The starting design was an 84-residue helical minibinder that lay with its first, fourth and fifth helices against a TrmB family transcriptional regulator from Halobacteria. Every structure and outcome described here was computed, and none was measured.

Target sequence, possibly a single domain of the protein: MTVLGELGLSSYEEKVYRTLLVTGSVTAAELSDTSGVPKGRIYDVVNGLEARNLIWRQSSDPNRYAAVQPESVVD

Starting binder: QKKKEKNFFKKNRGIVKEYLKLIFNNPKFSSKLPSLSPESLRMIRDFVLSGGFSEEVFEIFMEIIMSFSLEELFELVIEYRKKQ

Computed backbone of the complex, before any changes:
């Protein structure tokens, strides 16, 4: 069991979050491509992570997403 | 190309290279690697030394990232950012 599993994350949510940690700021399309999470699922996944304060959305066209700094999560 | 490369890492292959260098050169991270075939190890070495990026190198990198504990991954990301 992972720490993220203890937080109730789905496997898609964990996959996206780990991808964001290493990529830095990316669009949802880039995230779907790199994480392998289907394009039809990516927005539900990022919404779940955002609601948990694990990622944040940067307003732009298209929007970009970034992982909250690891230090902030484990504090 | 035989397969479409991942667009982000194709543009940013240096990120993958620096992470792989960190992982393979630091026993804290290299001791936690999943079992990799000799072919996978050769492909990583070739990429790090000569820059031949491929879908296979990306897939190996993602396999490694998914295999680490979250704590290990956080430590890796922090270490990467210190070198920026």
């Amino acid at each position: 069991m992972t720490v993220l599993g203890e937080l109730g994350l789905s496997s898609y949510e964990e996959k996206v979050y780990r991808t964001l940690l290493v990529t830095g700021s990316v669009t949802a399309a880039e995230l779907s491509d790199t994480s392998g999470v289907p394009k039809g699922r990516i927005y539900d996944v990022v919404n779940g992570l955002e609601a948990r304060n694990l990622i944040w959305r940067q307003s732009s066209d298209p929007n970009r997403y970034a992982a909250v700094q690891p230090e902030s999560v484990v504090d | 190309q035989k397969k479409k490369e991942k667009n982000f890492f194709k543009k940013n292959r240096g990120i993958v290279k620096e992470y792989l260098k960190l992982i393979f050169n630091n026993p804290k991270f290299s001791s936690k690697l999943p079992s990799l075939s000799p072919e996978s190890l050769r492909m990583i070495r070739d990429f790090v030394l000569s820059g031949g990026f491929s879908e296979e190198v990306f897939e190996i990198f993602m396999e490694i990232i998914m295999s680490f504990s979250l704590e290990e991954l956080f430590e890796l990301v922090i270490e990467y950012r210190k070198k920026q």

At the center, the binder's Tyr19, Phe61 and Ile65 gathered around the target's Val22, while the backbone at Ile65 and Phe68 hydrogen-bonded to the target's Arg18. On one side, the binder's fifth helix covered the target's Tyr17, Leu21 and Pro70. On the other, the binder's Phe8 and Phe58 met the target's Thr34. Each trial made swaps in the incumbent, the best binder up to that point.

Trial 1 changed isoleucine 15 to serine, tyrosine 19 to valine, serine 69 to tyrosine and arginine 81 to valine. Binding became far less likely, by the model, which could not place the variant reliably. Of these residues only Tyr19 had made firm contact, so shortening it may have uncovered the target's Val22.

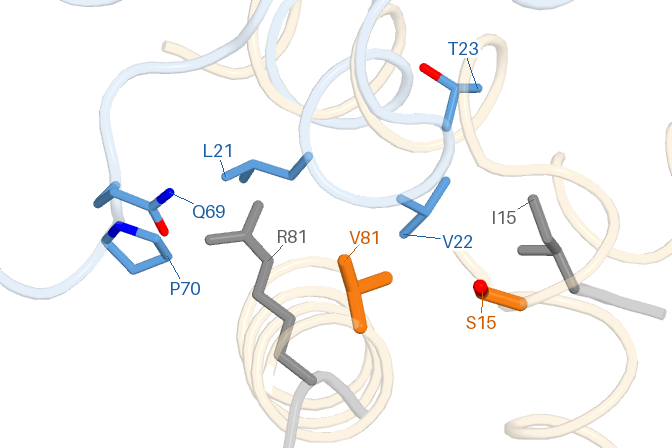
Arginine 81 to valine and isoleucine 15 to serine, overlaid on the incumbent's pose near the target's Leu21, Val22, Thr23, Gln69 and Pro70, with old side chains gray, new ones orange and target residues blue. Each close-up shows one of several predicted models, with close polar atoms joined by dashes; the text follows the consensus of the predictions, so the two can differ.

Trial 2, phenylalanine 8 to leucine, was predicted to be harmless but no improvement, and the incumbent stayed. Leucine kept the ring's contacts with the target's Thr23, Val26 and Glu30 and made a backbone hydrogen bond to Thr34. An aromatic ring seemed unnecessary here.

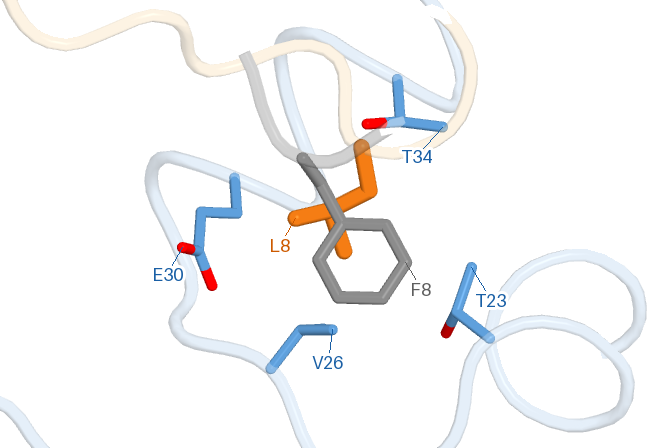
Phenylalanine 8 to leucine, beside the target's Thr23, Val26, Glu30 and Thr34.

Trial 3 combined phenylalanine 8 to glutamine, leucine 70 to tyrosine, leucine 73 to lysine and phenylalanine 74 to leucine. It came out far behind in the prediction, with no dependable placement. All had been hydrophobic contact residues, and lysine probably put a positive charge beside the target's Arg18.

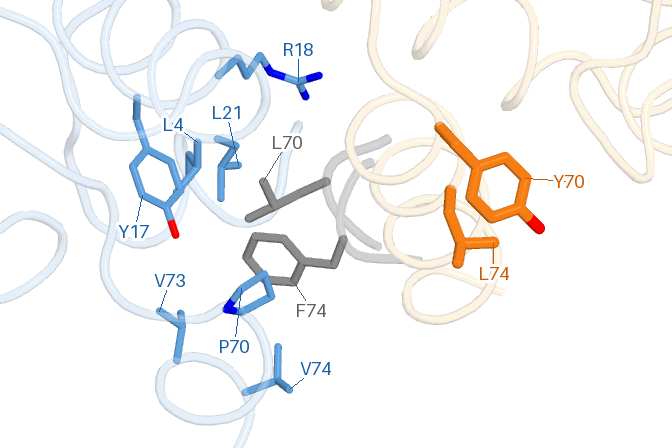
Phenylalanine 74 to leucine and leucine 70 to tyrosine, overlaid on the incumbent's pose near the target's Leu4, Tyr17, Leu21 and Pro70.

In trial 4, isoleucine 65 to serine was predicted to weaken binding. Isoleucine had rested against the target's Val22 and made a backbone hydrogen bond to Arg18, whereas serine only grazed Arg18. The side chain may have helped hold the backbone in position.

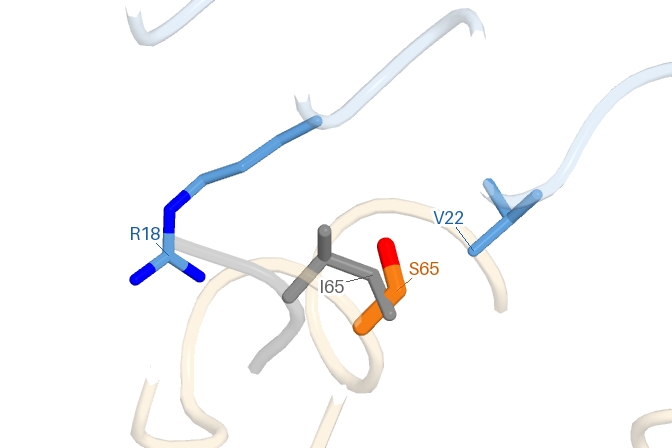
Isoleucine 65 to serine, with the target's Arg18 and Val22.

Trial 5 changed lysine 6 to arginine, phenylalanine 68 to leucine, isoleucine 78 to arginine and arginine 81 to histidine. The set was computed to be strongly unfavorable, leaving the binder's position uncertain. Ile78 had lain against the target's Pro70 and Glu71, and arginine may have fitted poorly there despite the nearby acid.

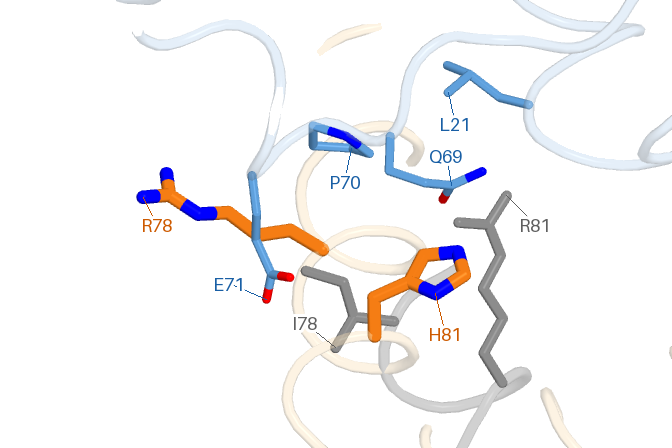
Isoleucine 78 to arginine and arginine 81 to histidine, near the target's Leu21, Gln69, Pro70 and Glu71.

Trial 6 brought lysine 6 to arginine, phenylalanine 9 to tyrosine, tyrosine 19 to methionine and leucine 73 to aspartate. The variant was much less likely to bind, by the model, and found no clear seat. Leu73 had covered the target's Arg18 and Leu21, where burying a short, charged aspartate would probably be costly.

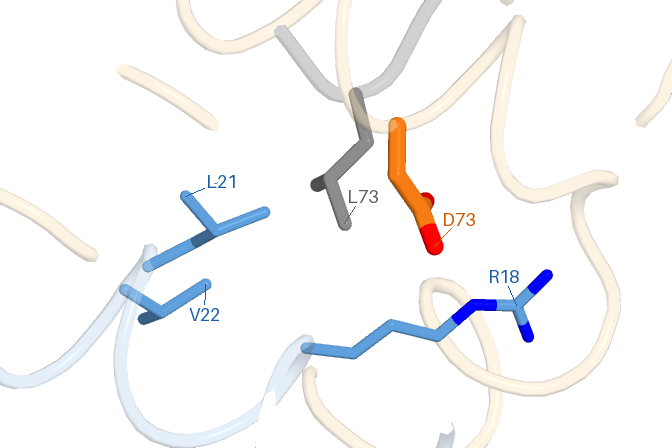
Leucine 73 to aspartate, by the target's Arg18, Leu21 and Val22.

Trial 7, phenylalanine 61 to isoleucine, was predicted to be very harmful. The ring had pressed against the target's Val22, and this swap alone left no trustworthy complex. Since isoleucine is also hydrophobic, size and shape apparently mattered.

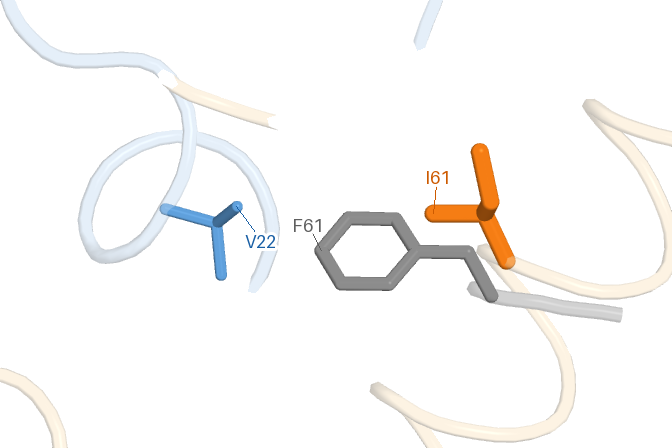
Phenylalanine 61 to isoleucine, next to the target's Val22.

Trial 8 made lysine 6 to arginine, phenylalanine 68 to methionine, serine 69 to threonine and phenylalanine 74 to tyrosine. These mild-looking swaps fell far behind in the prediction, with docking unresolved. They altered the binder loop that held the target's Arg18 and the ring facing its Tyr17, but the contacts pointed to no single cause.

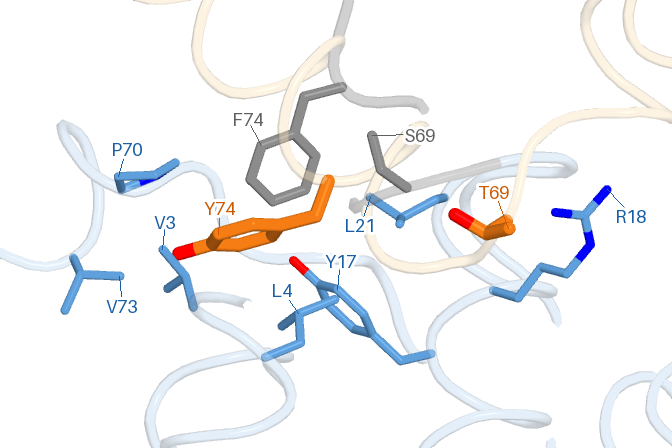
Phenylalanine 74 to tyrosine and serine 69 to threonine, near the target's Tyr17, Arg18, Leu21 and Pro70.

For trial 9, isoleucine 65 to tryptophan, the model predicted much weaker binding and offered no reliable arrangement. The space by the target's Arg18 and Val22 was probably too tight for an indole, just as serine had seemed too small to fill it.

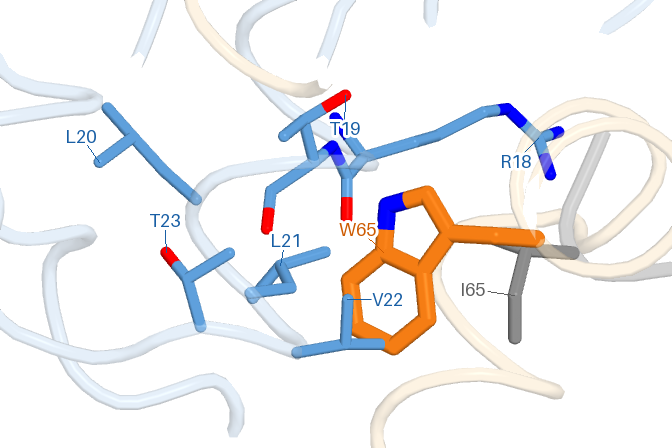
Isoleucine 65 to tryptophan, overlaid on the incumbent's pose along the target's Arg18 through Thr23.

Trial 10 changed glutamate 5 to leucine, phenylalanine 61 to valine, methionine 66 to leucine and isoleucine 78 to leucine. This was computed to be highly unfavorable, and the binder could not be located with confidence. Losing the ring over the target's Val22 echoed trial 7, although Met66 had also touched the target's Lys15 and Arg18.

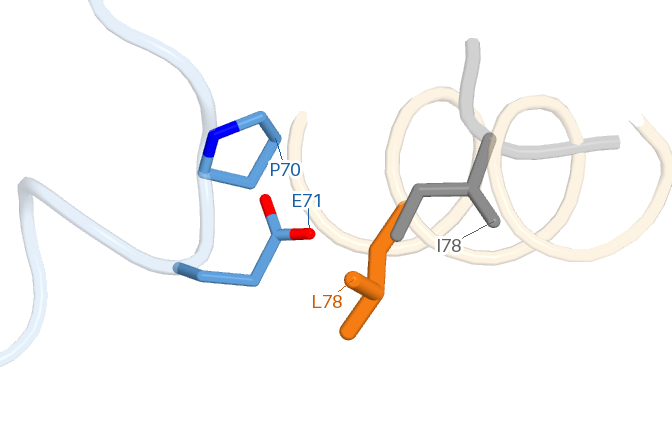
Isoleucine 78 to leucine, with the target's Pro70 and Glu71.

Trial 11 introduced tyrosine 19 to tryptophan, leucine 73 to histidine, isoleucine 78 to phenylalanine and arginine 81 to tryptophan. Predicted binding weakened sharply, and no convincing complex formed. So many bulky rings may have crowded the surface around the target's Leu21, Val22 and Pro70.

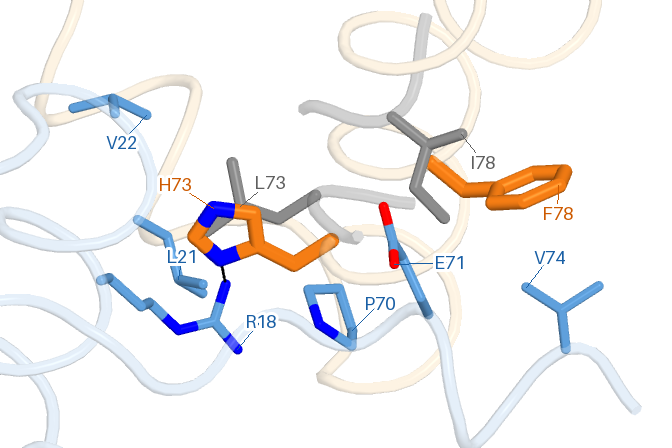
Leucine 73 to histidine and isoleucine 78 to phenylalanine, near the target's Arg18, Leu21, Pro70 and Glu71.

Trial 12, phenylalanine 61 to tyrosine, came out behind in the prediction, though less so than isoleucine had. Tyrosine kept the contact with the target's Val22 and added a hydrogen bond to its backbone. The contacts did not explain the loss, but the bond may not have repaid stripping water from the hydroxyl.

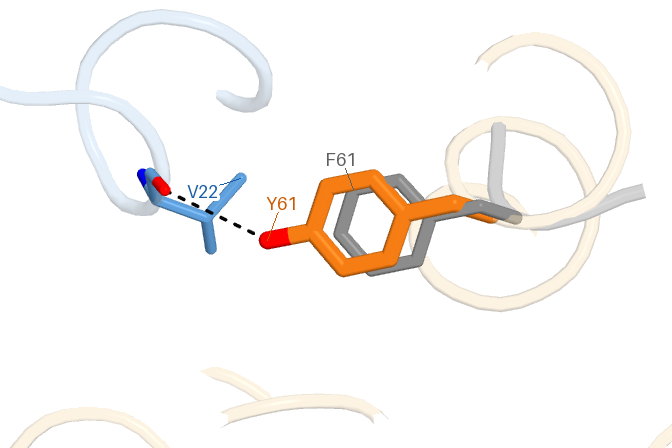
Phenylalanine 61 to tyrosine, against the target's Val22.

Trial 13 joined phenylalanine 8 to glutamine, isoleucine 65 to valine, serine 69 to glutamine and valine 77 to methionine. The model judged binding far less likely and gave no firm placement. Contacts with the target's Val26, Val22 and Leu21 were all at stake, so blame could not be assigned.

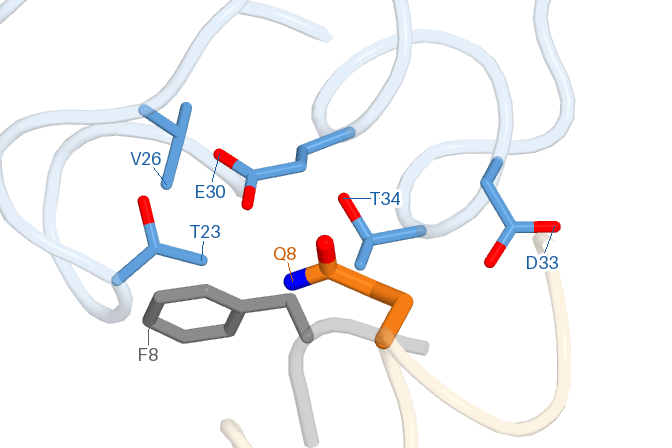
Phenylalanine 8 to glutamine, overlaid on the incumbent's pose by the target's Thr23, Val26, Glu30 and Thr34.

Trial 14, phenylalanine 74 to histidine, was predicted to bind more tightly and became the incumbent. Phenylalanine had simply leaned on the target's Tyr17. Histidine hydrogen-bonded to it while still touching the target's Leu21, Pro70 and Val73. A compact polar ring apparently suited this mixed surface.

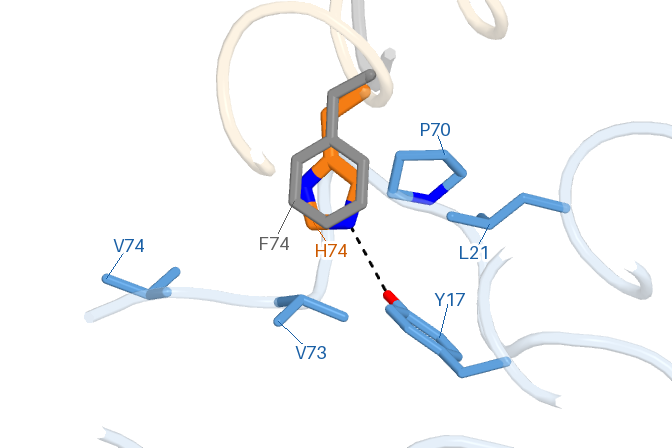
Phenylalanine 74 to histidine, among the target's Tyr17, Leu21, Pro70, Val73 and Val74.

Trial 15 changed lysine 4 to arginine, tyrosine 19 to methionine, histidine 74 to tyrosine and arginine 81 to histidine. Together they were predicted to be very harmful. Tyr74 still hydrogen-bonded to the target's Tyr17, so that bond alone did not secure the gain. The incumbent's hydrogen bond from Arg81 to the target's Gln69 vanished, as did contact between its Val77 and the target's Pro70.

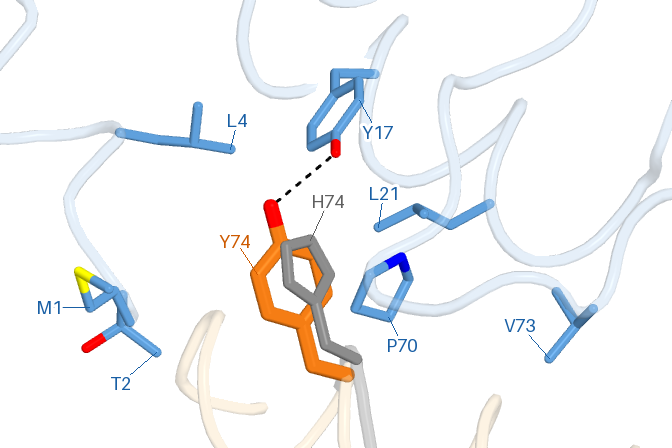
Histidine 74 to tyrosine, near the target's Tyr17, Leu21, Pro70 and Val73.

Trial 16 made asparagine 7 to glutamine, phenylalanine 9 to leucine, leucine 73 to phenylalanine and arginine 81 to lysine. The result was computed to be strongly unfavorable. Binder positions 7 and 9 let go of the target. Phe73 reached the target's Val22, which the binder's Ile65 no longer touched, suggesting displacement. A new salt bridge from Lys81 to the target's Glu71 did not compensate.

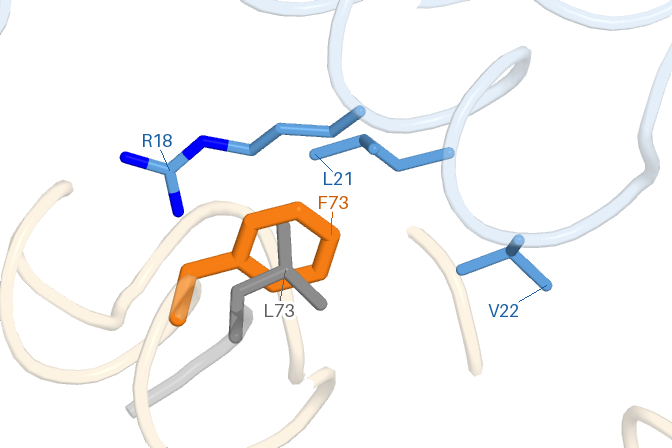
Leucine 73 to phenylalanine, with the target's Arg18, Leu21 and Val22.

Trial 17 combined glutamate 5 to leucine, tyrosine 19 to asparagine, leucine 73 to phenylalanine and arginine 81 to tyrosine. It landed far behind in the prediction, without a credible docking. Polar asparagine may have been a poor cover for the target's Val22, and Phe73 may again have crowded it.

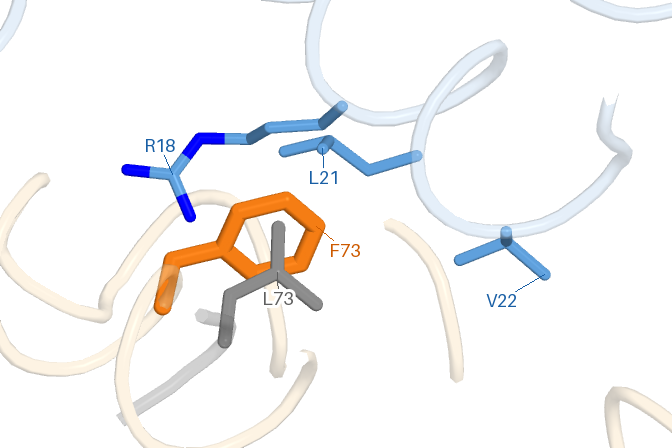
Leucine 73 to phenylalanine, beside the target's Arg18, Leu21 and Val22.

Trial 18 changed glutamine 1 to serine, isoleucine 15 to arginine, phenylalanine 58 to tryptophan and arginine 81 to histidine. The set was predicted to be helpful and became the incumbent. Phe58 had lacked steady contact in the previous incumbent, whereas Trp58 spread over the target's Thr19, Thr23 and Thr34 and hydrogen-bonded to the Thr34 backbone. The binder's Arg15 settled against Thr23, while its His81 only brushed the target's Gln69. The larger ring was a plausible contributor, but was never tested alone.

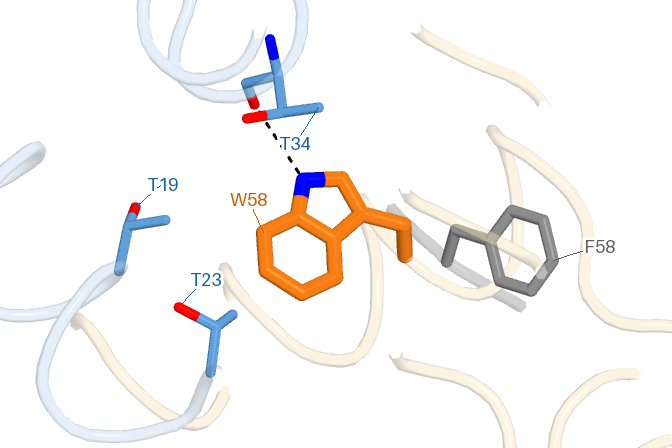
Phenylalanine 58 to tryptophan, facing the target's Thr19, Thr23 and Thr34.

Trial 19 brought asparagine 12 to alanine, isoleucine 65 to aspartate, leucine 70 to aspartate and leucine 73 to glutamate. Binding was predicted to be much weaker. Asp65 and Glu73 formed salt bridges with the target's Arg18, but the binder had shifted, and their former contacts with the target's Val22 and Leu21 were gone. Charge pairing seemed a poor substitute for hydrophobic fit.

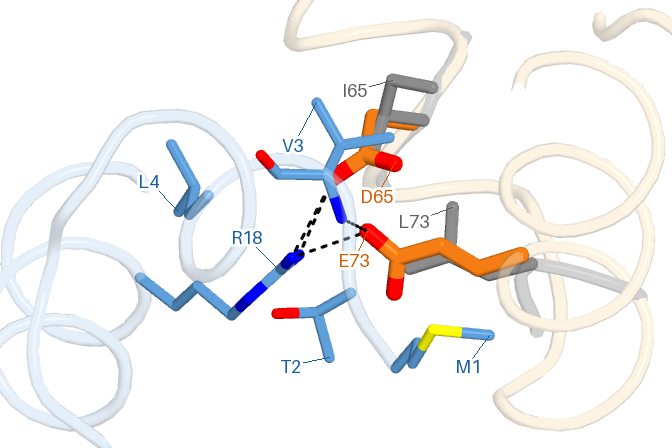
Leucine 73 to glutamate and isoleucine 65 to aspartate, with the old binder overlaid on the new pose near the target's Thr2, Val3 and Arg18.

The best design was that of trial 18, carrying Ser1, Arg15, Trp58, His74 and His81. By the model, it was far more likely to bind than the start, and its interface was predicted with confidence.

Final binder: SKKKEKNFFKKNRGRVKEYLKLIFNNPKFSSKLPSLSPESLRMIRDFVLSGGFSEEVWEIFMEIIMSFSLEELHELVIEYHKKQ

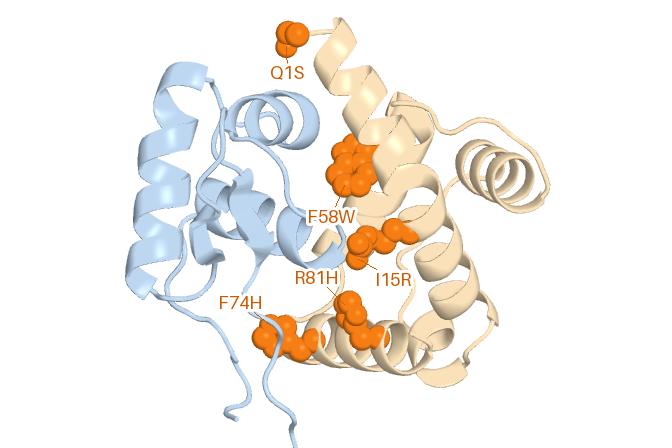
The final complex, with the target pale blue, the binder pale orange and side chains that differ from the start as orange spheres.

The predictions favored a closely fitted hydrophobic center, with phenylalanine at binder position 61 and isoleucine at 65 over the target's Val22, and backbone hydrogen bonds to its Arg18. The binder's Tyr19, Leu70, Leu73, Val77 and Ile78 appeared worth keeping, though they were replaced only in groups. At the flanks, the model preferred histidine at binder position 74 against the target's Tyr17, accepted phenylalanine or leucine at 8, and, less certainly, favored tryptophan at 58 across the target's threonines. It disfavored shrinking or enlarging the central side chains, and trading hydrophobic contacts for charged groups, even where a new hydrogen bond or salt bridge resulted.